An arginine on one of the target's helices stood at the middle of the binding site, offering both a positive charge and a long side chain to pack against. The target was the peptidoglycan-binding protein ArfA from the Burkholderia cepacia complex, and the binder was a 123-residue nanobody. All structures and changes in binding described here were predicted by computer, not observed in experiments.

Target sequence: MLSERADHTYSQVSVTGFTDSVGSDDYNLALSKRRAESVAAYLKAHGLKTDSLTVTGRGKADPVASNATPEGRATNRRVEISLTR

Starting nanobody: QVQLQESGGGLVQAGGSLRLSCAASGQSFSKYDMGWFRQAPGKEREFVALISNSGDRAYYADSVQGRFTISRDNAETTVYLQMNSLKPEDTAVYYCAAIDLSLLLSGEPEEYWGQGTQVTVSS

Predicted starting complex, target first:
């Protein structure tokens, strides 16, 4: 991901967290935001530099797999990272 | 692994205040996000508050926003819930939880739970 330190500068970075459908909306929003914040902190600790960092929690919005199965729920528990130079 | 013990529950009049404490023992308290949840009889467990591992971010359920404050003291390995303006609907067993997000990109977070402390708010 961040393999060369001289090339870790981006104009925009977006880190967005998600959950599966289990649990309350309030908790899932908090949890997804915390997941995104943890990833953003990791990236910054490993050389990420950016003019614009957006960290968002979407809770159980935007599933990418079925919430009816354990495998689908595991896929939905994710963090998406967008890097723009 | 971490063990959690809640305290500070009790009977209080509506409008009153209580402060719950959760003492942690075991390894690496400072890596965990800490949370409070509650369960009234016959109801599902409800999220109350969450505080980040560093303590710089706190999150609240809508029903307690503005009345409850979560805080943590990493040196004493303790998390607190200050509950003000208590209402009868706040009556529940309150549980402390430790959430390990260190495996965020590769797995499910690990969770550890206390045994709970009863809060009863009378009119």
């Amino acid at each position: 991901m961040l393999s060369e330190r001289a090339d870790h500068t981006y104009s925009q970075v977006s880190v967005t967290g998600f959950t599966d459908s289990v649990g309350s909306d309030d908790y899932n929003l908090a949890l997804s935001k915390r997941r995104a914040e943890s990833v953003a902190a990791y990236l910054k600790a490993h050389g990420l530099k950016t003019d614009s960092l957006t960290v968002t929690g979407r809770g159980k919005a935007d599933p990418v797999a079925s919430n009816a199965t354990p495998e689908g729920r595991a896929t939905n528990r994710r963090v998406e990272i967008s890097l723009t130079r | 692994q971490v063990q959690l013990q809640e305290s500070g529950g009790g009977l209080v009049q509506a409008g009153g205040s209580l402060r719950l404490s959760c003492a942690a023992s075991g390894q690496s308290f400072s890596k965990y996000d800490m949370g409070w949840f509650r369960q009234a009889p016959g109801k599902e467990r409800e999220f109350v508050a969450l505080i980040s591992n560093s303590g710089d971010r706190a999150y609240y359920a809508d029903s307690v926003q503005g009345r409850f404050t979560i805080s943590r003291d990493n040196a004493e390995t303790t998390v607190y819930l200050q509950m003000n303006s208590l209402k009868p609907e706040d009556t529940a067993v309150y549980y402390c939880a430790a959430i390990d997000l260190s495996l965020l990109l590769s797995g499910e977070p690990e969770e550890y739970w206390g045994q709970g402390t009863q809060v009863t708010v009378s009119s």

Residues were numbered sequentially along each chain, without an antibody numbering scheme. That arginine, target Arg34, began in a salt bridge with binder Asp33 of CDR1 and also touched binder Ser52, Tyr59 and Leu101. The binder's framework residues Phe37 and Phe47 lay against target Tyr27. Further salt bridges joined binder Arg57 to target Glu37 and binder Glu108 to target Arg77. Each variant was made from the parent sequence, the best design up to that point, and compared with it.

The binder with tryptophan in place of Ser52, tyrosine in place of Asn53 and glutamate in place of both Leu101 and Leu104 was predicted to underperform the parent sequence. In the parent, Ser52 of CDR2 had rested on target Arg34, and Leu101 of CDR3 on target Leu31 and Arg34. The variant could not be placed reliably. Bulky rings may have crowded the arginine, or a charge may have spoiled the leucine pairing.

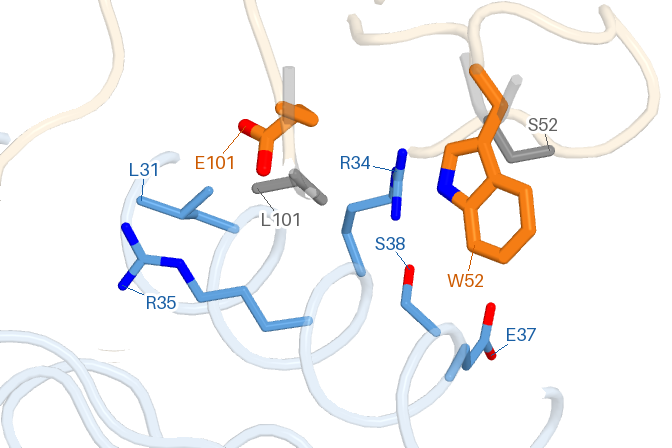
Glutamate at binder position 101 and tryptophan at 52 near target Leu31 and Arg34, with old side chains gray, new ones orange and target residues blue. Throughout, dashed lines are the polar contacts of just the one model drawn; the discussion ignores those that don't recur across predictions.

For predicted binding, valine in place of Leu50 with tyrosine in place of Ser52 was harmful. These CDR2 residues had touched target Ala30 and Arg34 respectively, and no dependable complex emerged without them. A large ring at 52 had again accompanied a loss, suggesting limited room, though the shorter valine may also have failed to reach the alanine.

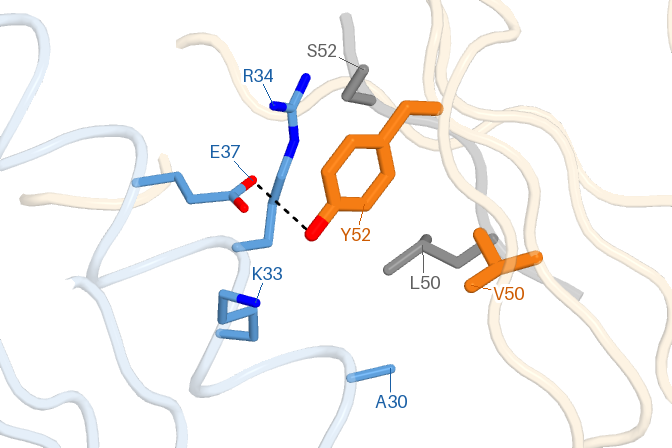
Tyrosine at binder position 52 and valine at 50 near target Ala30 and Arg34.

After arginine was put in place of Lys31, aspartate in place of Ser52, proline in place of Ser106 and arginine in place of Glu108, the binder was expected to bind tighter. Binder Arg108 traded the glutamate's salt bridge to target Arg77 for one to target Asp20, while still lying along Arg77. Binder Pro106 also met that arginine, where serine had made no lasting contact. Binder Asp52 kept the contact with target Arg34, plausibly helped by its negative charge, and position 31 stayed off the target. Although no single mutation could be credited, all four were carried forward.

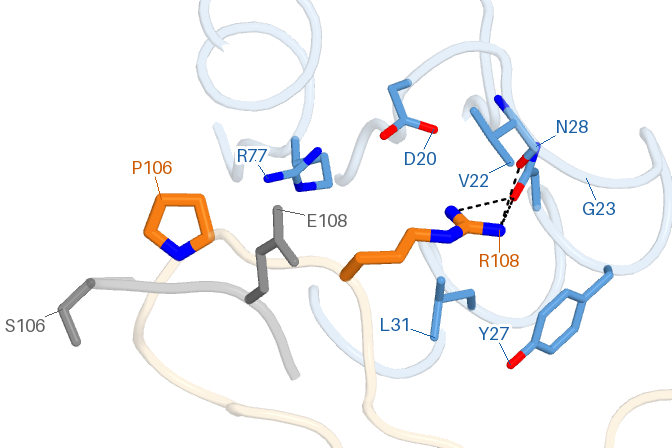
Arginine at binder position 108 and proline at 106 near target Asp20, Val22 and Arg77.

According to the model, serine in place of Tyr59, arginine in place of Ile99, valine in place of Leu105 and valine in place of Pro109 likely diminished binding greatly. The binder's Tyr59 had spanned target Ala30, Lys33, Arg34 and Glu37, a stretch serine could hardly cover. Its Ile99 and Pro109 had contacted target Tyr27 and Leu31. With no trustworthy structure for the variant, lost nonpolar packing was only a plausible cause.

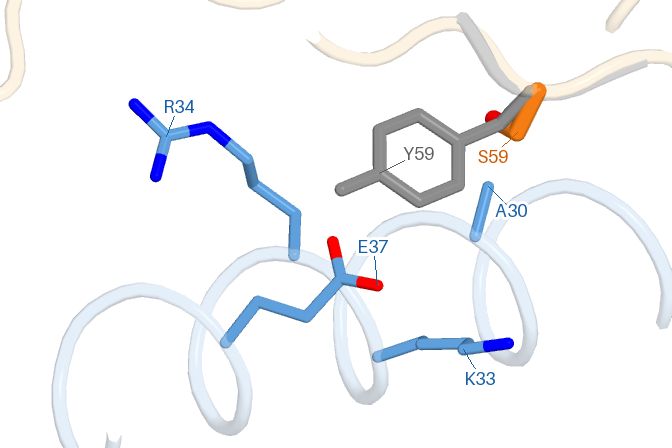
Serine at binder position 59, overlaid on the parent's pose, near target Ala30, Lys33, Arg34 and Glu37.

The binder with proline in place of Ile99, glutamine in place of Leu103, aspartate in place of Gly107 and proline in place of Arg108 fell far short of the parent in predicted binding. Its position on the target was uncertain. Proline could not replace the salt bridge from binder Arg108 to target Asp20, and the new prolines may have distorted CDR3, whose Gly107 backbone had hydrogen-bonded to target Arg35.

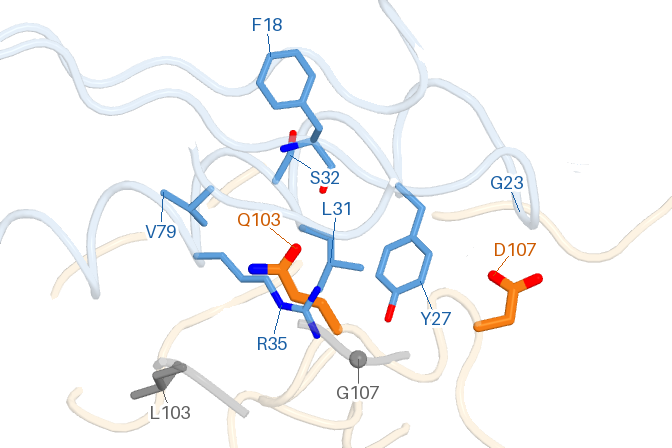
Glutamine at binder position 103 and aspartate at 107, overlaid on the parent's pose, near target Leu31 and Arg35.

For modelled binding, asparagine in place of both Ser102 and Gly107 was beneficial. Binder position 102 still only grazed target Arg35, and position 107 kept its backbone hydrogen bond to that residue. Nearby, binder Leu103 gained contact with target Arg34. The mutated residues' own contacts did not explain the gain, which may have come from loop shape. This variant became the parent sequence.

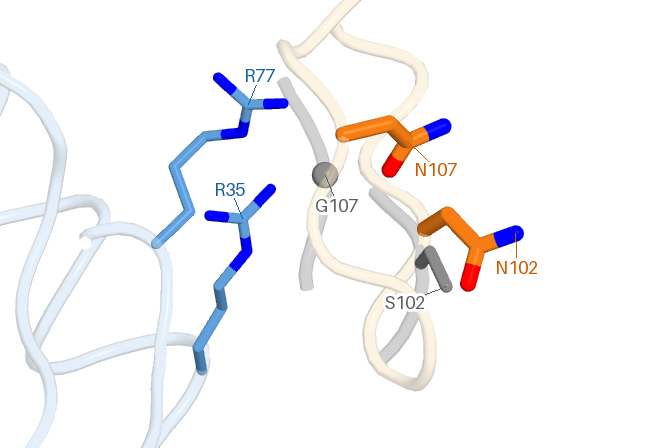
Asparagine at binder positions 107 and 102 near target Arg35 and Arg77.

With phenylalanine in place of Tyr59, tyrosine in place of Leu101, serine in place of Pro106 and leucine in place of Arg108, the binder was expected to bind much more loosely. No clear binding arrangement was found. Phenylalanine preserved the ring at 59, but leucine removed the charge that had paired with target Asp20. Serine gave up the proline's rigidity beside target Arg77, and tyrosine may have been too large against target Leu31.

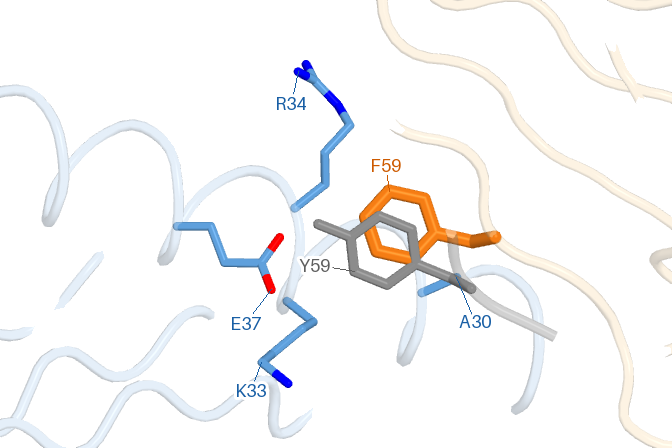
Phenylalanine at binder position 59 near target Ala30, Lys33, Arg34 and Glu37.

By the model's account, valine in place of Ile99, serine in place of Pro106, glycine in place of Asn107 and glutamate in place of Arg108 likely weakened binding severely. The variant had no reliable fit. It returned binder positions 106 to 108 to their starting residues, loosening a segment that had hydrogen-bonded to target Arg35 and Arg77 and putting an acid where arginine had bridged to target Asp20.

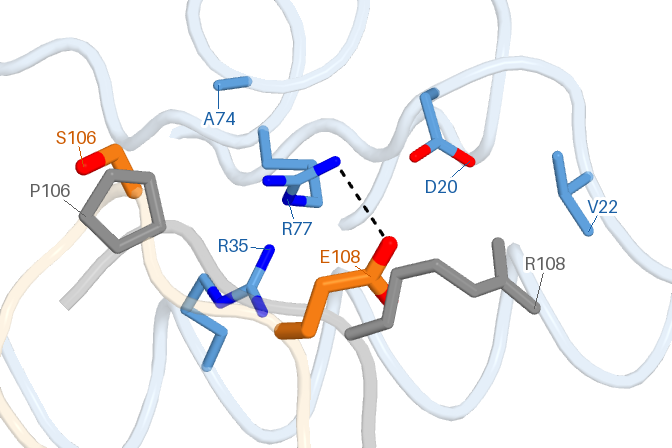
Glutamate at binder position 108 and serine at 106 near target Asp20, Ala74 and Arg77.

The binder with arginine in place of Leu103 and glycine in place of Asn107 was predicted to underperform the parent badly. The leucine had lain against target Arg34 and Ser38. The new arginine hydrogen-bonded to that serine but brought a positive charge close to Arg34, probably at a cost. Binder Gly107 kept the backbone bond to target Arg35, while binder Leu101 lost its packing with target Leu31, and binder Pro106 with target Arg77.

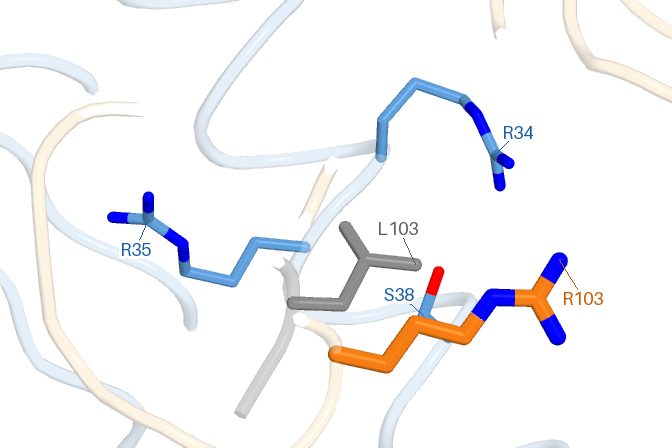
Arginine at binder position 103 near target Arg34, Arg35 and Ser38.

For computed binding, phenylalanine in place of Asp33, tyrosine in place of Leu103 and valine in place of Leu105 were together very harmful. The complex could not be modelled with confidence. Losing binder Asp33 removed the salt bridge to target Arg34, and both new rings arrived at positions that had touched that arginine. Binder Leu105 had only brushed target Arg35.

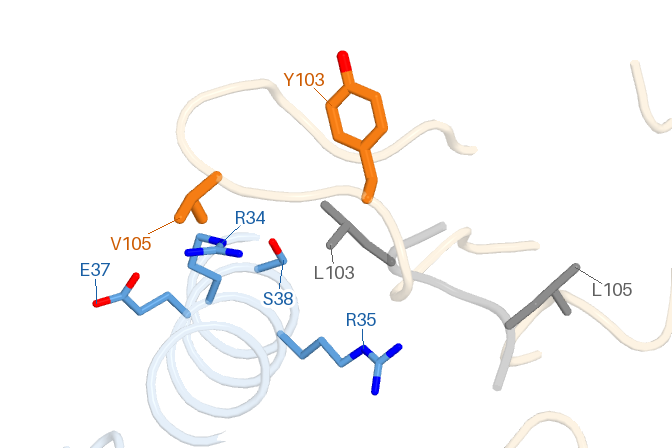
Tyrosine at binder position 103 and valine at 105 near target Arg34, Arg35 and Ser38.

After tryptophan was put in place of Asp33, aspartate in place of Leu50 and glycine in place of Asp52, the binder was expected to hold on far more weakly. No credible complex resulted. Both binder acids beside target Arg34 were gone, and the new one sat where leucine had met target Ala30, which offered no compensating charge.

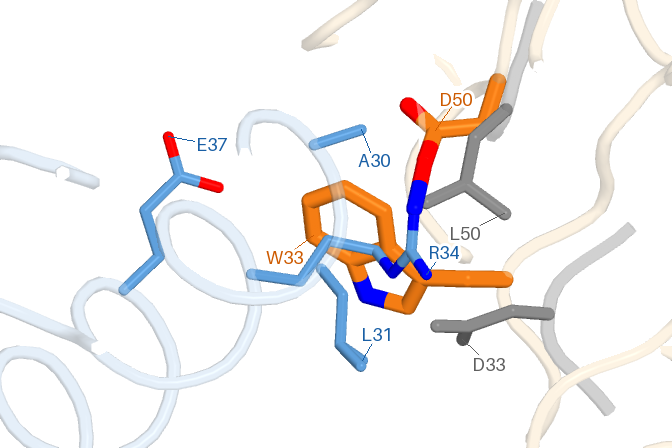
Aspartate at binder position 50 and tryptophan at 33 near target Ala30 and Arg34.

From what the model indicated, phenylalanine in place of Asp33, lysine in place of Tyr59, phenylalanine in place of Leu101 and alanine in place of Leu103 likely reduced binding sharply. The variant's placement was unresolved. Besides the lost salt bridge to target Arg34, a likely problem was the lysine, which put a positive charge where a ring had covered target Lys33 and Arg34.

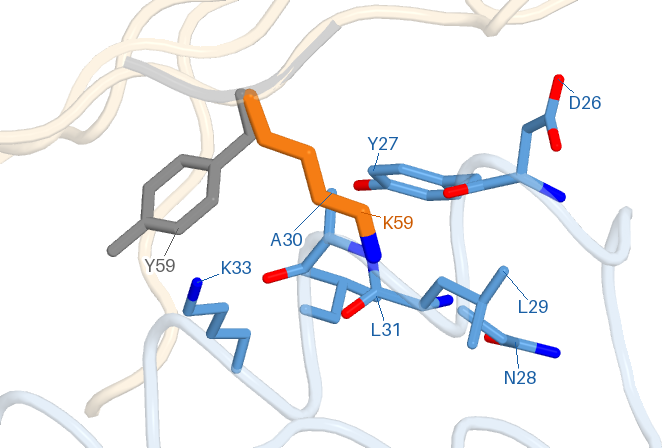
Lysine at binder position 59, overlaid on the parent's pose, near target Ala30, Leu31 and Lys33.

The binder with valine in place of Ile99, arginine in place of Leu103 and glycine in place of Leu104 was predicted to outbind the parent. The mutated residues contributed little directly: valine just reached target Tyr27, glycine skimmed target Arg35, and arginine had no persistent contact, unlike its earlier approach to target Arg34. Instead, binder Leu105 now settled against target Arg35 and Arg77, although binder Leu50 lost touch with target Ala30. Glycine may have let CDR3 rearrange, but its effect was not isolated. All three mutations entered the parent sequence.

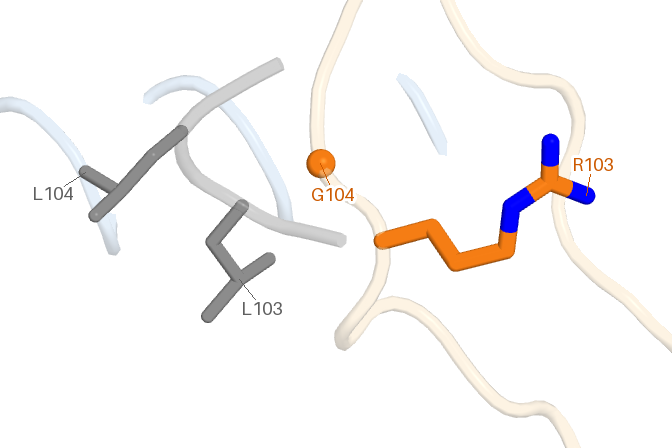
Arginine at binder position 103 and glycine at 104, with the parent overlaid on the variant's pose and no target residue near enough to draw.

For predicted binding, glutamate in place of Asp33, leucine in place of Gly104, asparagine in place of Arg108 and proline in place of Glu111 were strongly detrimental. The model gave no dependable arrangement. Glutamate kept the charge facing target Arg34, though with a longer reach. Asparagine could not form the salt bridge to target Asp20, nor proline the hydrogen bond that binder Glu111 had made with target Tyr27.

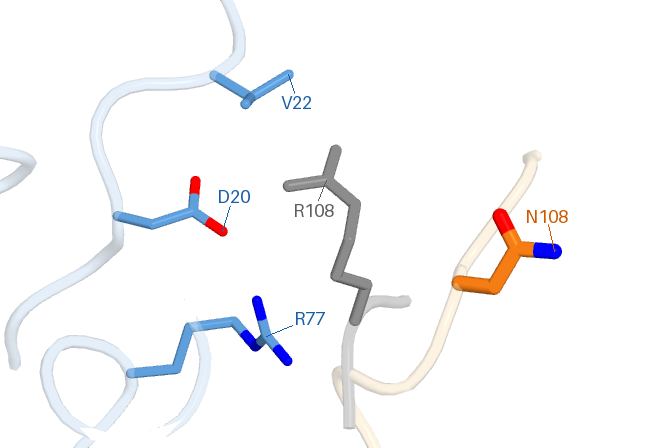
Asparagine at binder position 108, overlaid on the parent's pose, near target Asp20, Val22 and Arg77.

With methionine in place of Leu105 and asparagine in place of Arg108, the binder was expected to bind far more loosely. The leucine had nestled among target Arg35, Arg77, Arg78 and Val79, whereas methionine made no lasting contact. Binder Asn108 lost the salt bridge and only grazed target Val22 and Tyr27. Binder Asn107 gained a hydrogen bond to target Asp20, but the loop's backbone bonds to target Arg35 and Arg77 disappeared, suggesting it had slipped.

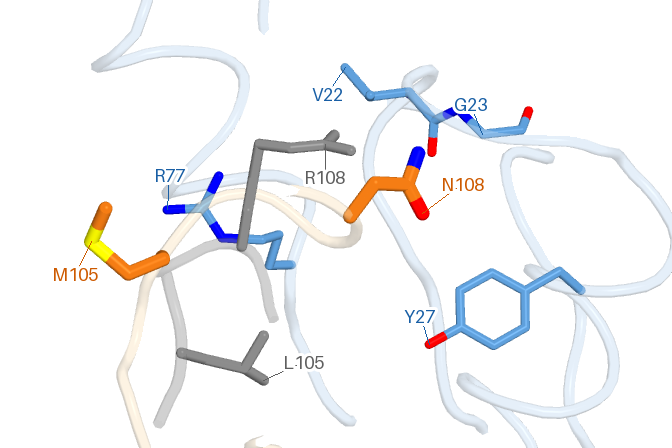
Asparagine at binder position 108 and methionine at 105, with the parent overlaid on the variant's pose, near target Val22, Tyr27 and Arg77.

In the model, tyrosine in place of Leu105 with lysine in place of Arg108 likely diminished binding greatly. Tyrosine reached target Arg35 and Val79 but missed Arg77 and Arg78. Lysine stayed against target Arg77 yet lost Asp20 and Val22, so positive charge alone apparently did not secure the salt bridge. A new hydrogen bond from binder Asn53 to target Arg34 did not compensate.

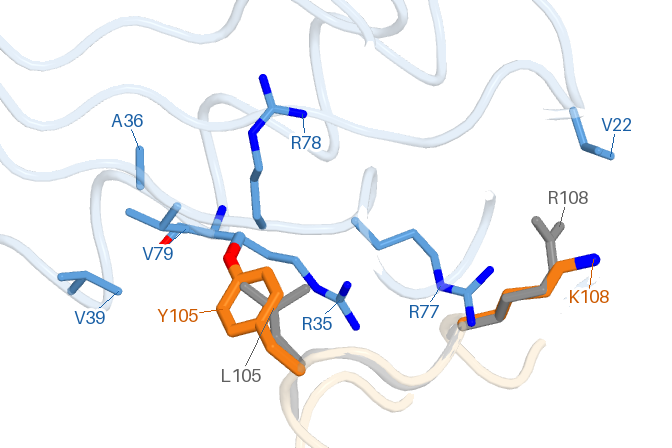
Tyrosine at binder position 105 and lysine at 108 near target Arg35, Arg77 and Val79.

The best design overall carried Arg31, Asp52, Val99, Asn102, Arg103, Gly104, Pro106, Asn107 and Arg108. It was predicted to bind far better than the starting nanobody, with a confidently modelled interface.

Final nanobody: QVQLQESGGGLVQAGGSLRLSCAASGQSFSRYDMGWFRQAPGKEREFVALIDNSGDRAYYADSVQGRFTISRDNAETTVYLQMNSLKPEDTAVYYCAAVDLNRGLPNRPEEYWGQGTQVTVSS

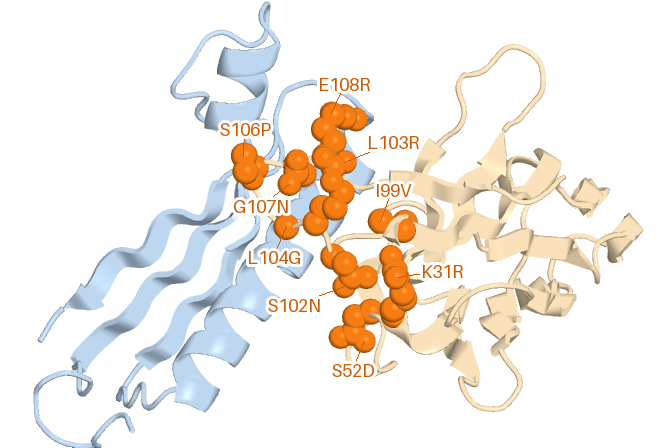
The whole final complex, with the target pale blue, the binder pale orange and side chains that differ from the start as orange spheres.

Because mutations always came in groups, the preferences at individual positions remained inferences. Along the target's helix, the predictions favored small acids at binder positions 33 and 52 beside target Arg34, tyrosine at 59 across target Ala30 to Arg34, and leucine at 101 against target Leu31. Binder Phe37, Phe47 and Glu111 held target Tyr27, and binder Arg57 paired with target Glu37, though only Glu111 among these was ever varied.

In CDR3, the predictions favored leucine at 105 against target Arg35 and Val79, proline and asparagine at 106 and 107 with their backbone bonded to target Arg77 and Arg35, and arginine at 108 reaching target Asp20. A flexible glycine at 104 may have helped seat this segment. They disfavored large rings at binder positions 33, 52 and 101, replacements for Leu105 or Arg108, and added positive charge that ended up close to target Arg34.